A tyrosine in a loop, flanked by acidic residues, is the landmark of this site on a PqqD family protein from Rhodobacterales. The binder is an antibody Fv, altered here by successive swaps. Every structure and outcome below comes from computational prediction, judged at the interface, and none from measurement.

The target sequence is: MKLSLHDIIEKREHQLEADIGPETLMMRVESGHYFSVEETGQAIWRSIEGSTSVSGIIDLLLAEYDVDRGICEVQTMSFLNDLLDHGLIIRVGTNETLSGSGE

The starting design is: VH: QVQLVQSGAEVKKPGASVKLSCKASGFTGKRRIISWVRQAPGQGLEWMGEILLKDGETNYAQKFQGRVTITADTSTSTAYMELSSLRSEDTAVYYCARVLQIPNFYGRFKYYALFGSWGQGTLVTVSS VL: DIQMTQSPSSLSASVGDKVTITCHASQGISNYLAWYQQKPGKAPKPLIYAASNLASGVPSRFSGGGSGADYTLTISSLQPEDFATYYCQQDYNYPWTFGQGTKVEIK

Predicted structure:
Amino acid sequence: MKLSLHDIIEKREHQLEADIGPETLMMRVESGHYFSVEETGQAIWRSIEGSTSVSGIIDLLLAEYDVDRGICEVQTMSFLNDLLDHGLIIRVGTNETLSGSGE
Amino acid sequence: QVQLVQSGAEVKKPGASVKLSCKASGFTGKRRIISWVRQAPGQGLEWMGEILLKDGETNYAQKFQGRVTITADTSTSTAYMELSSLRSEDTAVYYCARVLQIPNFYGRFKYYALFGSWGQGTLVTVSS
Amino acid sequence: DIQMTQSPSSLSASVGDKVTITCHASQGISNYLAWYQQKPGKAPKPLIYAASNLASGVPSRFSGGGSGADYTLTISSLQPEDFATYYCQQDYNYPWTFGQGTKVEIK
């Protein structure tokens, strides 16, 4: 199931992480599957602390980069869905607040 | 959104300088970048340089290094481009453009750049 | 500097035609490639970023493709408003550079 802007995510348990030069490698202990990110992807991965809203991640990116919201949403959602498909994050809930995420 | 309003047309003699302005509104992110791109009559687009508004950091095309100066006034969100030692081949429409930064999550580069919004253009005519 | 070479320099086509424009970079640019449309007397308008992603408000008849050093812009069914000049531009390394342009004219 693909994520929505209102979803709450967490990192899945039982992962190994290692920083190798400019990259962060993440591996599911159970499967041995891994994923590698640099720069912006690494920063987003590190920003997931406990329960994290999808819209909150997008707001962080919009505060840093000069980018149209729609483009940022599409690109960020694509990345987060890749993490979901690799089992690196899980959906843990839904945020009903539609307007206040600019904080 | 972002709107870019440029100063008016200029007519200059060879050897003079011109300083163009570009007032931007509607930026929301910390990394606010304005590029300058020119287009001579009947020719293509040529990037001249850009400025990061926050700290004034610039990048110039080597072709214009030494003749172009790009500055900014962050209080008015205005970028300026000054081109010195003008020649007839500098006759062109000069555009300022907002550089969008589209996050790149998979590579070592932070973002893809795209000239997302353009000013209306300023014609500079250099004639003897 | 990364040199960008477009083909063809111009083309004539009819409404409804499929049009393909190519852009060759002097080195690999890892999909750091944008496309712009420019009509006479107007500023360029972004069409494509990151080689294949549509910019905001761009009709789906436009598509981008390619990789490495060789990229394409395709218009699947040419419309009257698509007669314009098209530019590719690399954002891989400074200085940013544009192709020389491709003028698409009515046949």
């Amino acid at each position: 199931m693909k994520l929505s802007l209102h979803d709450i995510i967490e990192k899945r348990e039982h992962q190994l992480e290692a920083d190798i030069g400019p990259e962060t490698l993440m591996m599911r202990v159970e499967s041995g599957h891994y994923f590698s990110v640099e720069e912006t992807g690494q920063a987003i991965w590190r920003s997931i602390e406990g329960s994290t809203s999808v819209s909150g991640i997008i707001d962080l990116l919009l505060a840093e980069y000069d980018v149209d919201r729609g483009i940022c949403e599409v690109q960020t959602m694509s990345f987060l869905n890749d993490l979901l498909d690799h089992g690196l994050i899980i959906r843990v809930g839904t945020n009903e607040t539609l307007s206040g995420s600019g904080e | 959104q972002v709107q870019l309003v440029q100063s008016g047309a200029e007519v200059k003699k060879p050897g003079a300088s011109v300083k163009l302005s570009c007032k931007a509104s509607g930026f929301t992110g910390k990394r606010r970048i304005i590029s300058w791109v020119r287009q001579a009559p009947g020719q293509g687009l040529e990037w001249m340089g850009e400025i990061l508004l926050k700290d004034g950091e610039t990048n110039y095309a080597q072709k214009f290094q030494g003749r172009v100066t790009i500055t900014a006034d962050t209080s008015t969100s205005t970028a300026y481009m000054e081109l010195s030692s003008l020649r007839s081949e500098d006759t062109a429409v000069y555009y300022c453009a907002r550089v969008l930064q589209i996050p790149n999550f998979y590579g070592r580069f932070k973002y893809y750049a795209l000239f997302g919004s353009w000013g209306q253009g300023t014609l500079v005519t250099v004639s003897s | 500097d990364i040199q960008m070479t477009q083909s063809p320099s111009s083309l004539s086509a009819s409404v409804g035609d499929k049009v393909t424009i190519t852009c060759h970079a002097s080195q690999g640019i890892s999909n750091y490639l944008a496309w712009y449309q420019q009509k006479p007397g107007k500023a360029p308008k972004p069409l494509i970023y990151a080689a294949s992603n549509l910019a905001s408000g761009v009709p789906s008849r436009f598509s981008g493709g390619g990789s490495g050093a060789d990229y394409t812009l395709t218009i699947s069914s040419l419309q009257p408003e698509d007669f314009a000049t098209y530019y590719c531009q690399q954002d891989y390394n400074y200085p940013w550079t544009f192709g020389q342009g491709t003028k698409v004219e009515i046949k």

Numbering runs sequentially along each chain, not by an antibody scheme. Binder residues are marked heavy or light, and all others are the target's. The landmark, Tyr65, lies between Glu64 and Asp66, facing CDR-H1 and CDR-H3. Nearby, heavy Phe105 nestles among helix residues including Ile44, Leu61 and Phe79.

What happens with heavy Pro103→His in CDR-H3? The result is a large predicted loss. The compact proline rests against Tyr65 and Val67, whereas the histidine variant cannot be placed reliably on the target. Proline also restrains the backbone, so the swap may disturb both the loop's shape and its fit.

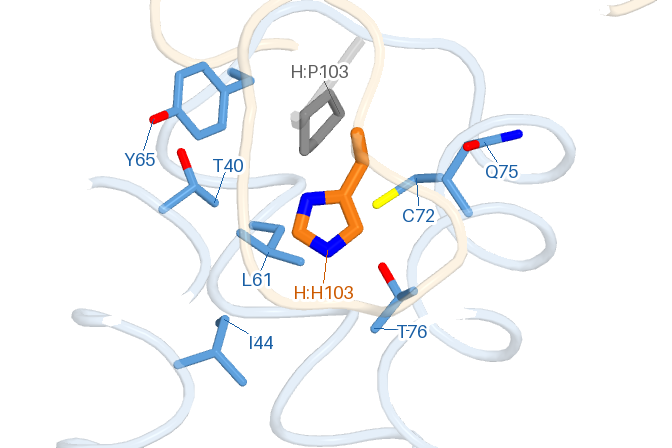
Heavy Pro103→His is laid onto the earlier pose near target Leu61, Tyr65 and Gln75, with the old side chain gray, the new one orange and target residues blue. Here and below, any dashes link polar atoms that lie close in one sampled model; a bond that most other predictions lack is treated as absent in the text.

How does heavy Arg31→Tyr fare in CDR-H1? This variant is expected to be a much weaker binder. Arginine lies against Tyr65 while its backbone hydrogen-bonds to that of Glu64. With tyrosine, no dependable complex emerges. A flexible, positive side chain plausibly suits this acidic loop better than a rigid ring.

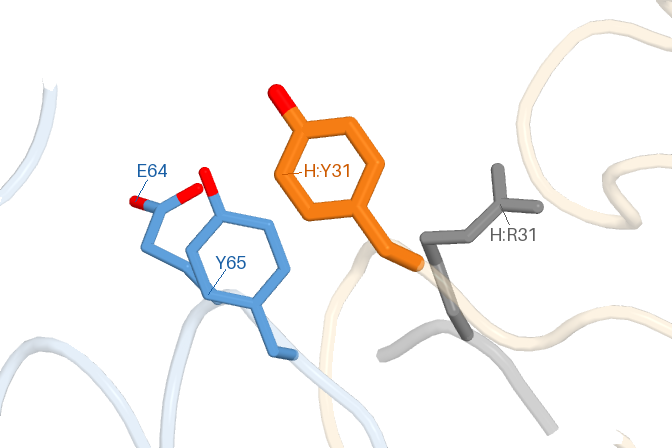
Heavy Arg31→Tyr appears beside target Glu64 and Tyr65.

What if heavy Lys30→His is paired with light Tyr49→Leu? The variant is far less likely to bind, by the model. Heavy Lys30, in CDR-H1, forms backbone hydrogen bonds with Ala63 and Glu64. Light Tyr49, in the framework, touches Ile71 and hydrogen-bonds to Gln75, which leucine's side chain cannot do. The new arrangement is uncertain, and the two effects cannot be separated.

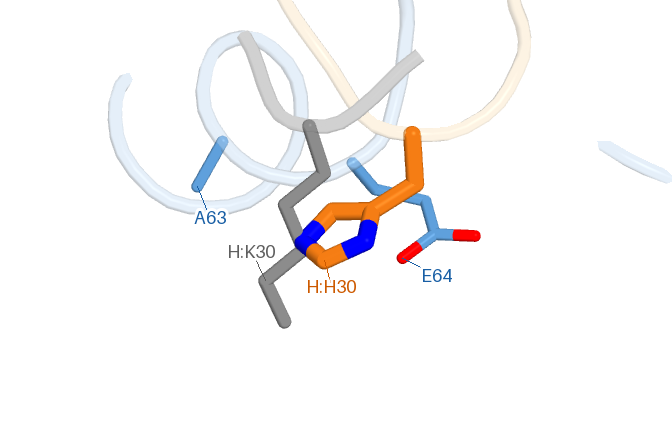
Heavy Lys30→His is shown with target Ala63 and Glu64.

And light Tyr49→Thr on its own? It is expected to reduce affinity sharply. Threonine keeps a hydroxyl but is probably too short to cover Ile71 and reach Gln75 as tyrosine does, although the variant's placement is too doubtful to confirm this.

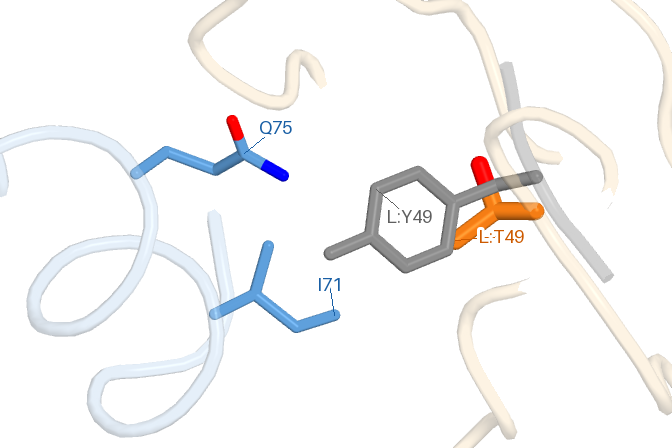
Light Tyr49→Thr is drawn with target Ile71 and Gln75.

What does heavy Arg98→Tyr do at the base of CDR-H3? It makes a far poorer predicted binder. Arginine lies against Asp66 and forms salt bridges with Asp66 and Asp68. The variant has no trustworthy docking, perhaps because neutral tyrosine leaves those carboxylates without their positive partner.

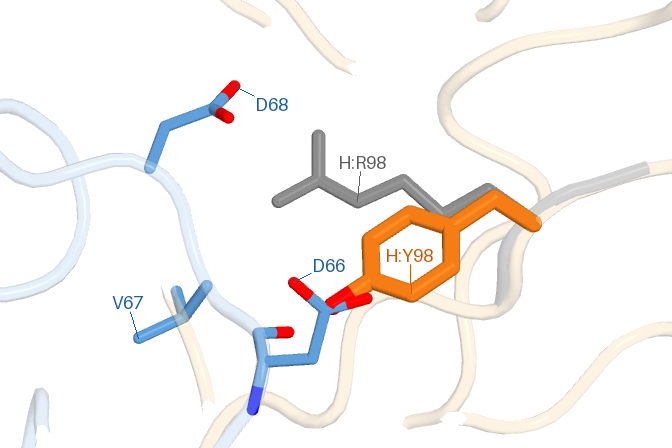
Heavy Arg98→Tyr is overlaid on the earlier pose by target Asp66, Val67 and Asp68.

What comes of heavy Tyr106→Glu with heavy Tyr111→Arg, both in CDR-H3? Together they bring a large predicted loss. Heavy Tyr106 meets Phe35 and Phe79 and hydrogen-bonds to Asp82, while heavy Tyr111 leans on Tyr65. The new contacts are unresolved, but both rings give way to charges, and glutamate might repel Asp82.

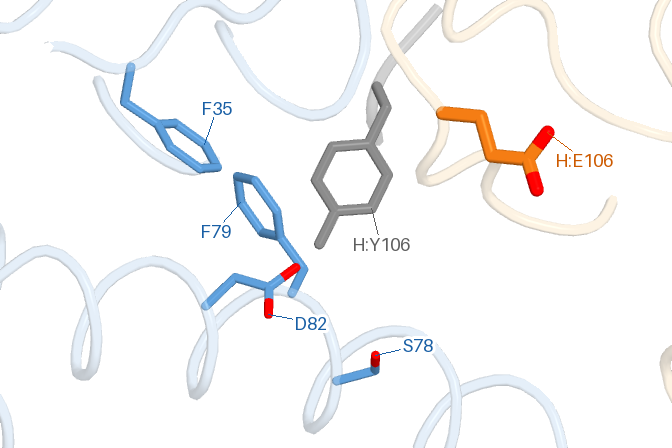
Heavy Tyr106→Glu is superimposed on the earlier pose near target Phe35, Phe79 and Asp82.

How about heavy Tyr106→Met? This variant is expected to be a weaker binder. Methionine still contacts Phe35 and Phe79, but the hydrogen bond to Asp82 disappears, and heavy Pro103 loses touch with Tyr65. Hydrophobic packing seems to be only part of what tyrosine supplies here.

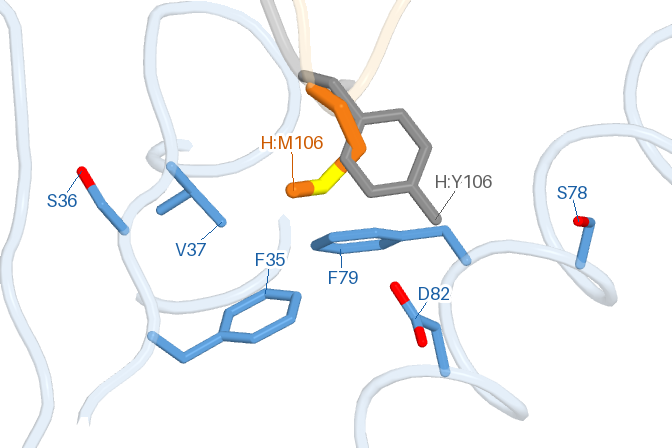
Heavy Tyr106→Met sits among target Phe35, Phe79 and Asp82.

Where does light Asn53→Ser, in CDR-L2, leave the design? Predicted binding is about unchanged. Either small polar side chain only grazes Gln75, suggesting a peripheral position. Light Tyr49 loses its contact with Ile71 at no evident cost. The starting design remains the best so far.

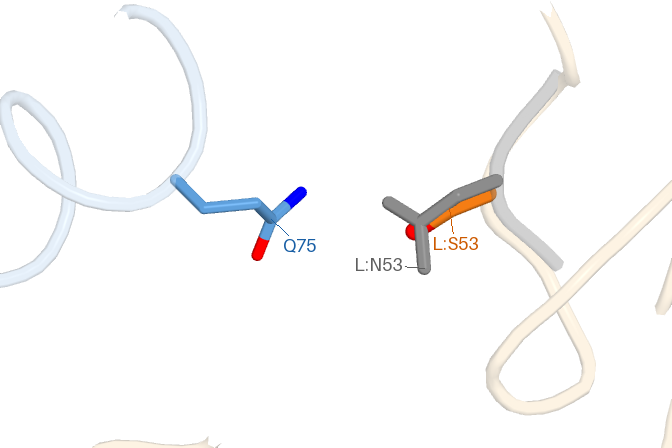
Light Asn53→Ser appears near target Gln75.

What does heavy Tyr111→Arg do alone? It is expected to reduce affinity. The original ring rests on Tyr65, and no reliable placement is found with arginine, which may be a poor substitute for aromatic packing. The loss is smaller than in the paired variant, suggesting that heavy Tyr106→Glu adds harm of its own.

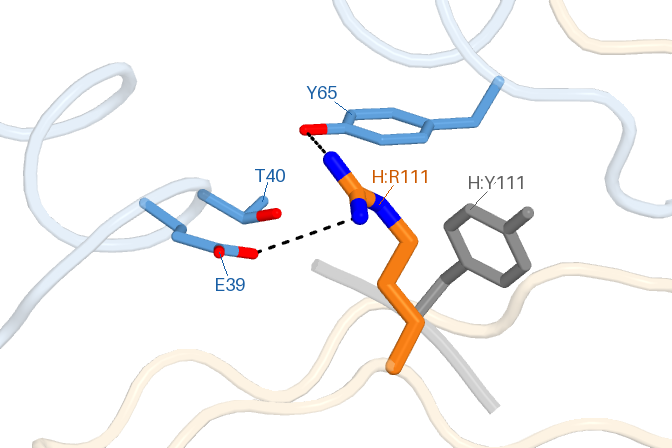
Heavy Tyr111→Arg is shown with target Glu39, Thr40 and Tyr65.

What follows from light Ala55→Leu in CDR-L2? The swap brings a predicted gain. Alanine has no consistent contact with the target, but leucine reaches Ile71, and light Tyr49 now also presses against Gln75. The longer nonpolar side chain probably fills spare room beside the helix. This becomes the best design so far, and the swap is carried forward.

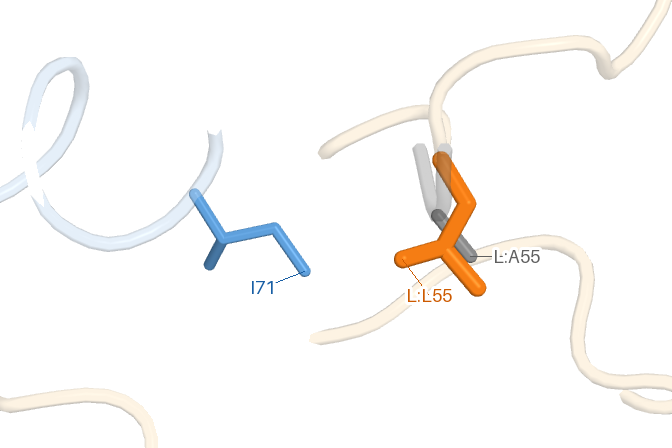
Light Ala55→Leu is drawn beside target Ile71.

How does this design respond to heavy Gln101→Val in CDR-H3? By the model, it becomes much less likely to bind. Glutamine lies along Tyr65 and pairs its backbone with that of Asp66, while the valine variant finds no convincing fit. Branching close to the main chain may upset that pairing, so even a backbone contact could depend on its side chain.

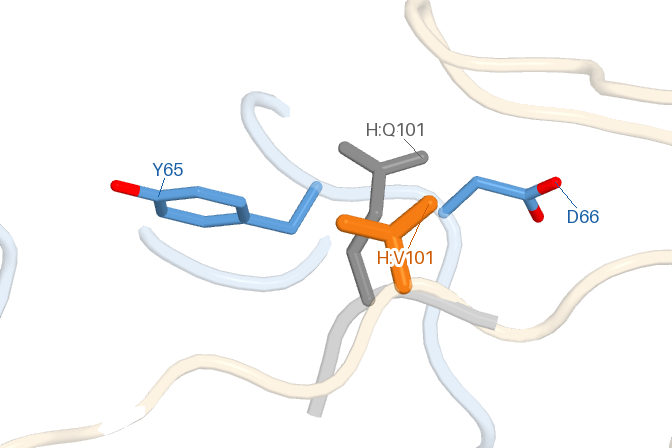
Heavy Gln101→Val appears with target Tyr65 and Asp66.

What if heavy Arg31→Asn accompanies heavy Gly107→Lys in CDR-H3? The variant is a poorer predicted binder. Asparagine hydrogen-bonds to the backbone and side chain of Glu64, but arginine's backbone pairing and Tyr65 contact are gone. Heavy position 107 only skims Glu38 and Glu39 either way. Heavy Gln101 gains packing and a hydrogen bond at Asp66, while heavy Lys30 loses its bond to Glu64 and heavy Arg98 its packing against Asp66. The new contacts apparently fail to repay the lost ones, though neither swap can be blamed alone.

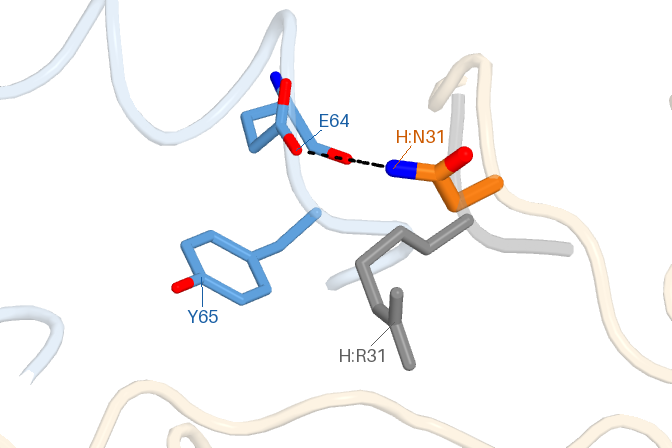
Heavy Arg31→Asn is shown by target Glu64 and Tyr65.

What about heavy Leu100→Ile in CDR-H3 with light Tyr32→Leu in CDR-L1? The pair is expected to enhance affinity. Heavy Leu100 merely brushes the target, whereas isoleucine settles against Val67. Heavy Gln101 adds a hydrogen bond to the Asp66 backbone and heavy Pro103 reaches Leu61, though heavy Lys110 loses a contact with Tyr65. Light position 32 has no lasting contact before or after. A snugger CDR-H3 is a plausible cause, but the credit belongs to the pair, and both swaps are kept.

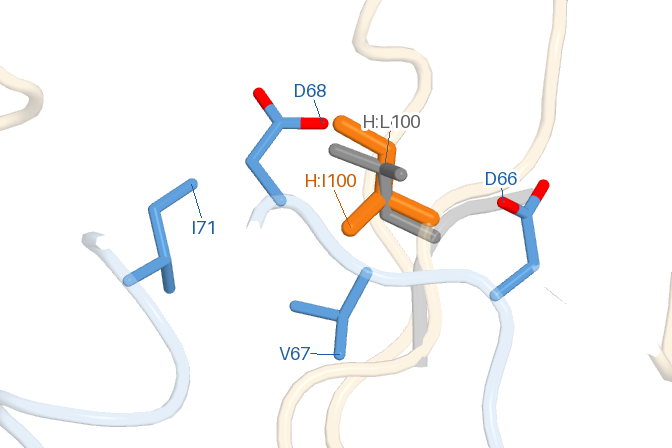
Heavy Leu100→Ile is drawn with target Asp66, Val67, Asp68 and Ile71.

How does heavy Lys110→Tyr turn out in CDR-H3? A large predicted loss results. Lysine runs alongside Glu39, and its backbone hydrogen-bonds to Thr40. The tyrosine variant's position is unclear, but a bulky neutral ring may suit this acidic edge less well than a pliable positive chain.

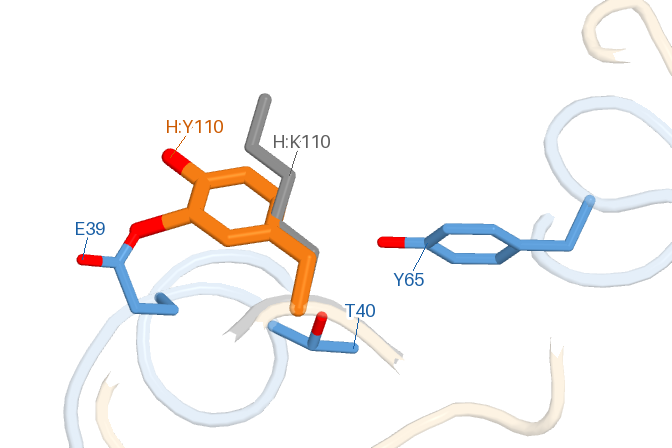
Heavy Lys110→Tyr appears near target Glu39, Thr40 and Tyr65.

And next door, what does heavy Phe109→His do? It yields a better predicted binder. Neither ring engages the target steadily. Elsewhere, heavy Phe27 loses its contact with Asp66, and heavy Gln101 its recently added bond to that residue's backbone. The contacts do not explain the gain. The swap joins the best design so far.

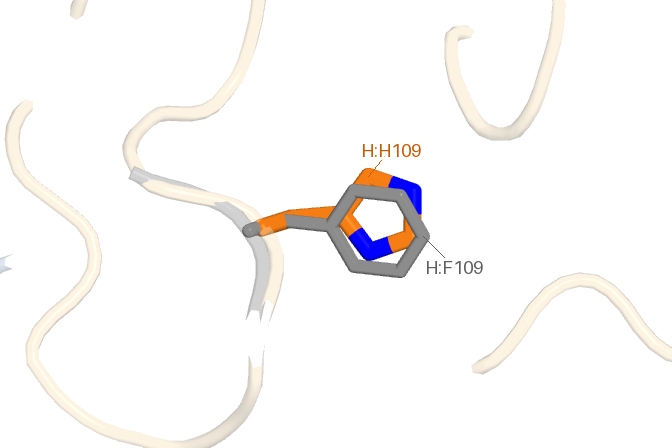
Heavy Phe109→His is shown with no target residue close enough to draw.

What happens when heavy Pro103→Ala is combined with heavy Tyr106→Arg? The variant is expected to be a far weaker binder. Proline by now touches Leu61, Tyr65 and Val67, and tyrosine spans Phe35, Phe79 and Asp82. Their replacements cannot be located with confidence. A looser loop, a charge against the phenylalanines, or both could be responsible.

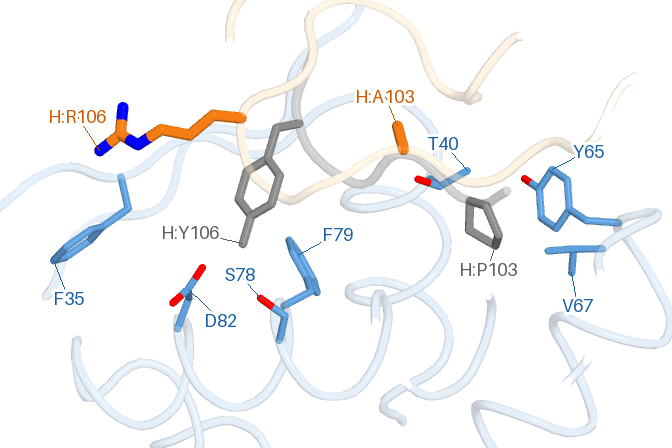
Heavy Pro103→Ala and heavy Tyr106→Arg appear with target Phe35, Tyr65, Val67, Phe79 and Asp82.

What is the effect of heavy Tyr111→Phe? Expected affinity stays about level. Phenylalanine meets Tyr65 as tyrosine does, although light Leu55 slips off Ile71. Set beside the arginine variant, this suggests that the ring matters more than the hydroxyl. The swap is not kept.

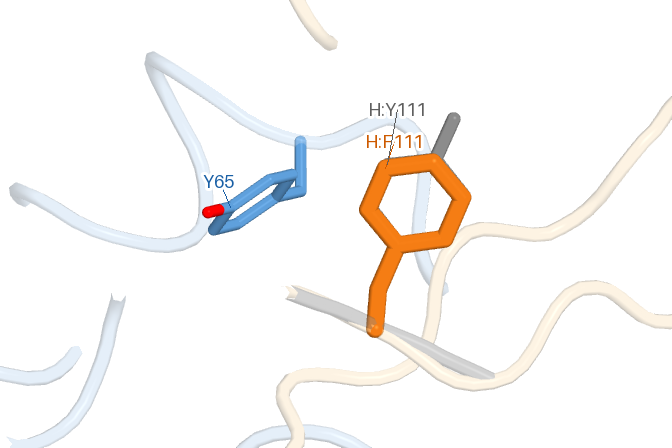
Heavy Tyr111→Phe is drawn beside target Tyr65.

How does heavy Arg32→His play out in CDR-H1? There is no clear predicted gain or loss. Arginine hardly reaches Asp66, whereas histidine rests against it and hydrogen-bonds to it. Heavy Gln101 also gains contacts with Asp66, and heavy Lys110 with Tyr65. However, heavy Lys30 and heavy Arg31 lose their backbone bonds to Ala63 and Glu64, respectively, and heavy Arg31 leaves Tyr65. These changes seem to cancel, and arginine stays.

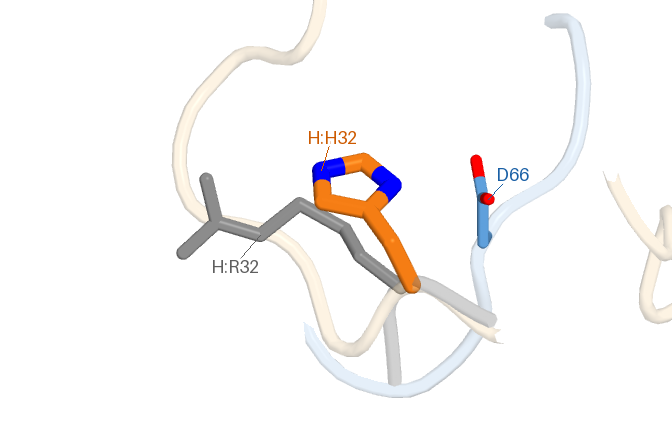
Heavy Arg32→His is shown next to target Asp66.

The best design overall carries light Ala55→Leu, light Tyr32→Leu, heavy Leu100→Ile and heavy Phe109→His, and it is expected to be a much stronger binder than the start, with a confidently modelled interface.

Its sequence is: VH: QVQLVQSGAEVKKPGASVKLSCKASGFTGKRRIISWVRQAPGQGLEWMGEILLKDGETNYAQKFQGRVTITADTSTSTAYMELSSLRSEDTAVYYCARVIQIPNFYGRHKYYALFGSWGQGTLVTVSS VL: DIQMTQSPSSLSASVGDKVTITCHASQGISNLLAWYQQKPGKAPKPLIYAASNLLSGVPSRFSGGGSGADYTLTISSLQPEDFATYYCQQDYNYPWTFGQGTKVEIK

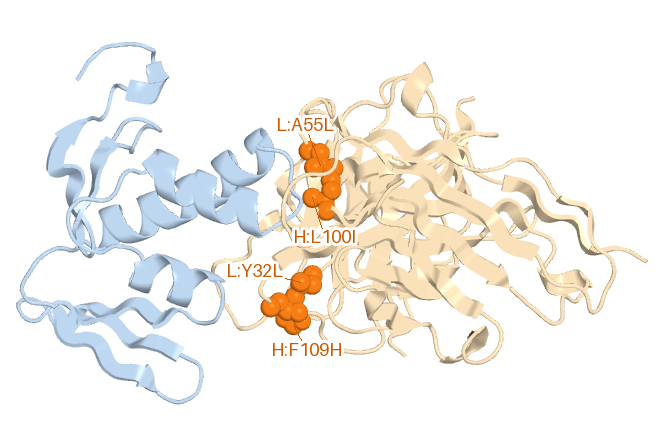
The whole final complex shows the target in pale blue and the binder in pale orange, with side chains that differ from the start as orange spheres.

What, then, does this target want? Along its acidic loop, the predictions favor backbone pairing through heavy Lys30, heavy Arg31 and heavy Gln101, a positive heavy Arg98 for Asp66 and Asp68, and an aromatic ring at heavy position 111 against Tyr65. On the hydrophobic surface, they favor compact heavy Pro103 and a ring with a hydroxyl at heavy position 106, serving Phe35, Phe79 and Asp82 together. Heavy Phe105 stays lodged among the helices, though no swap tests it. At the edges, they favor flexible, positive heavy Lys110 by Glu39, light Tyr49 at Gln75, and nonpolar light Leu55 against Ile71, with heavy Ile100 possibly helping at Val67.

The predictions disfavor trading the contacting rings for charges, replacing the contacting basic residues with tyrosine, or shortening light Tyr49, and they show no reward for new hydrogen bonds that come at the cost of backbone pairing. They favor keeping the established contacts and refining positions that touch the target little or not at all.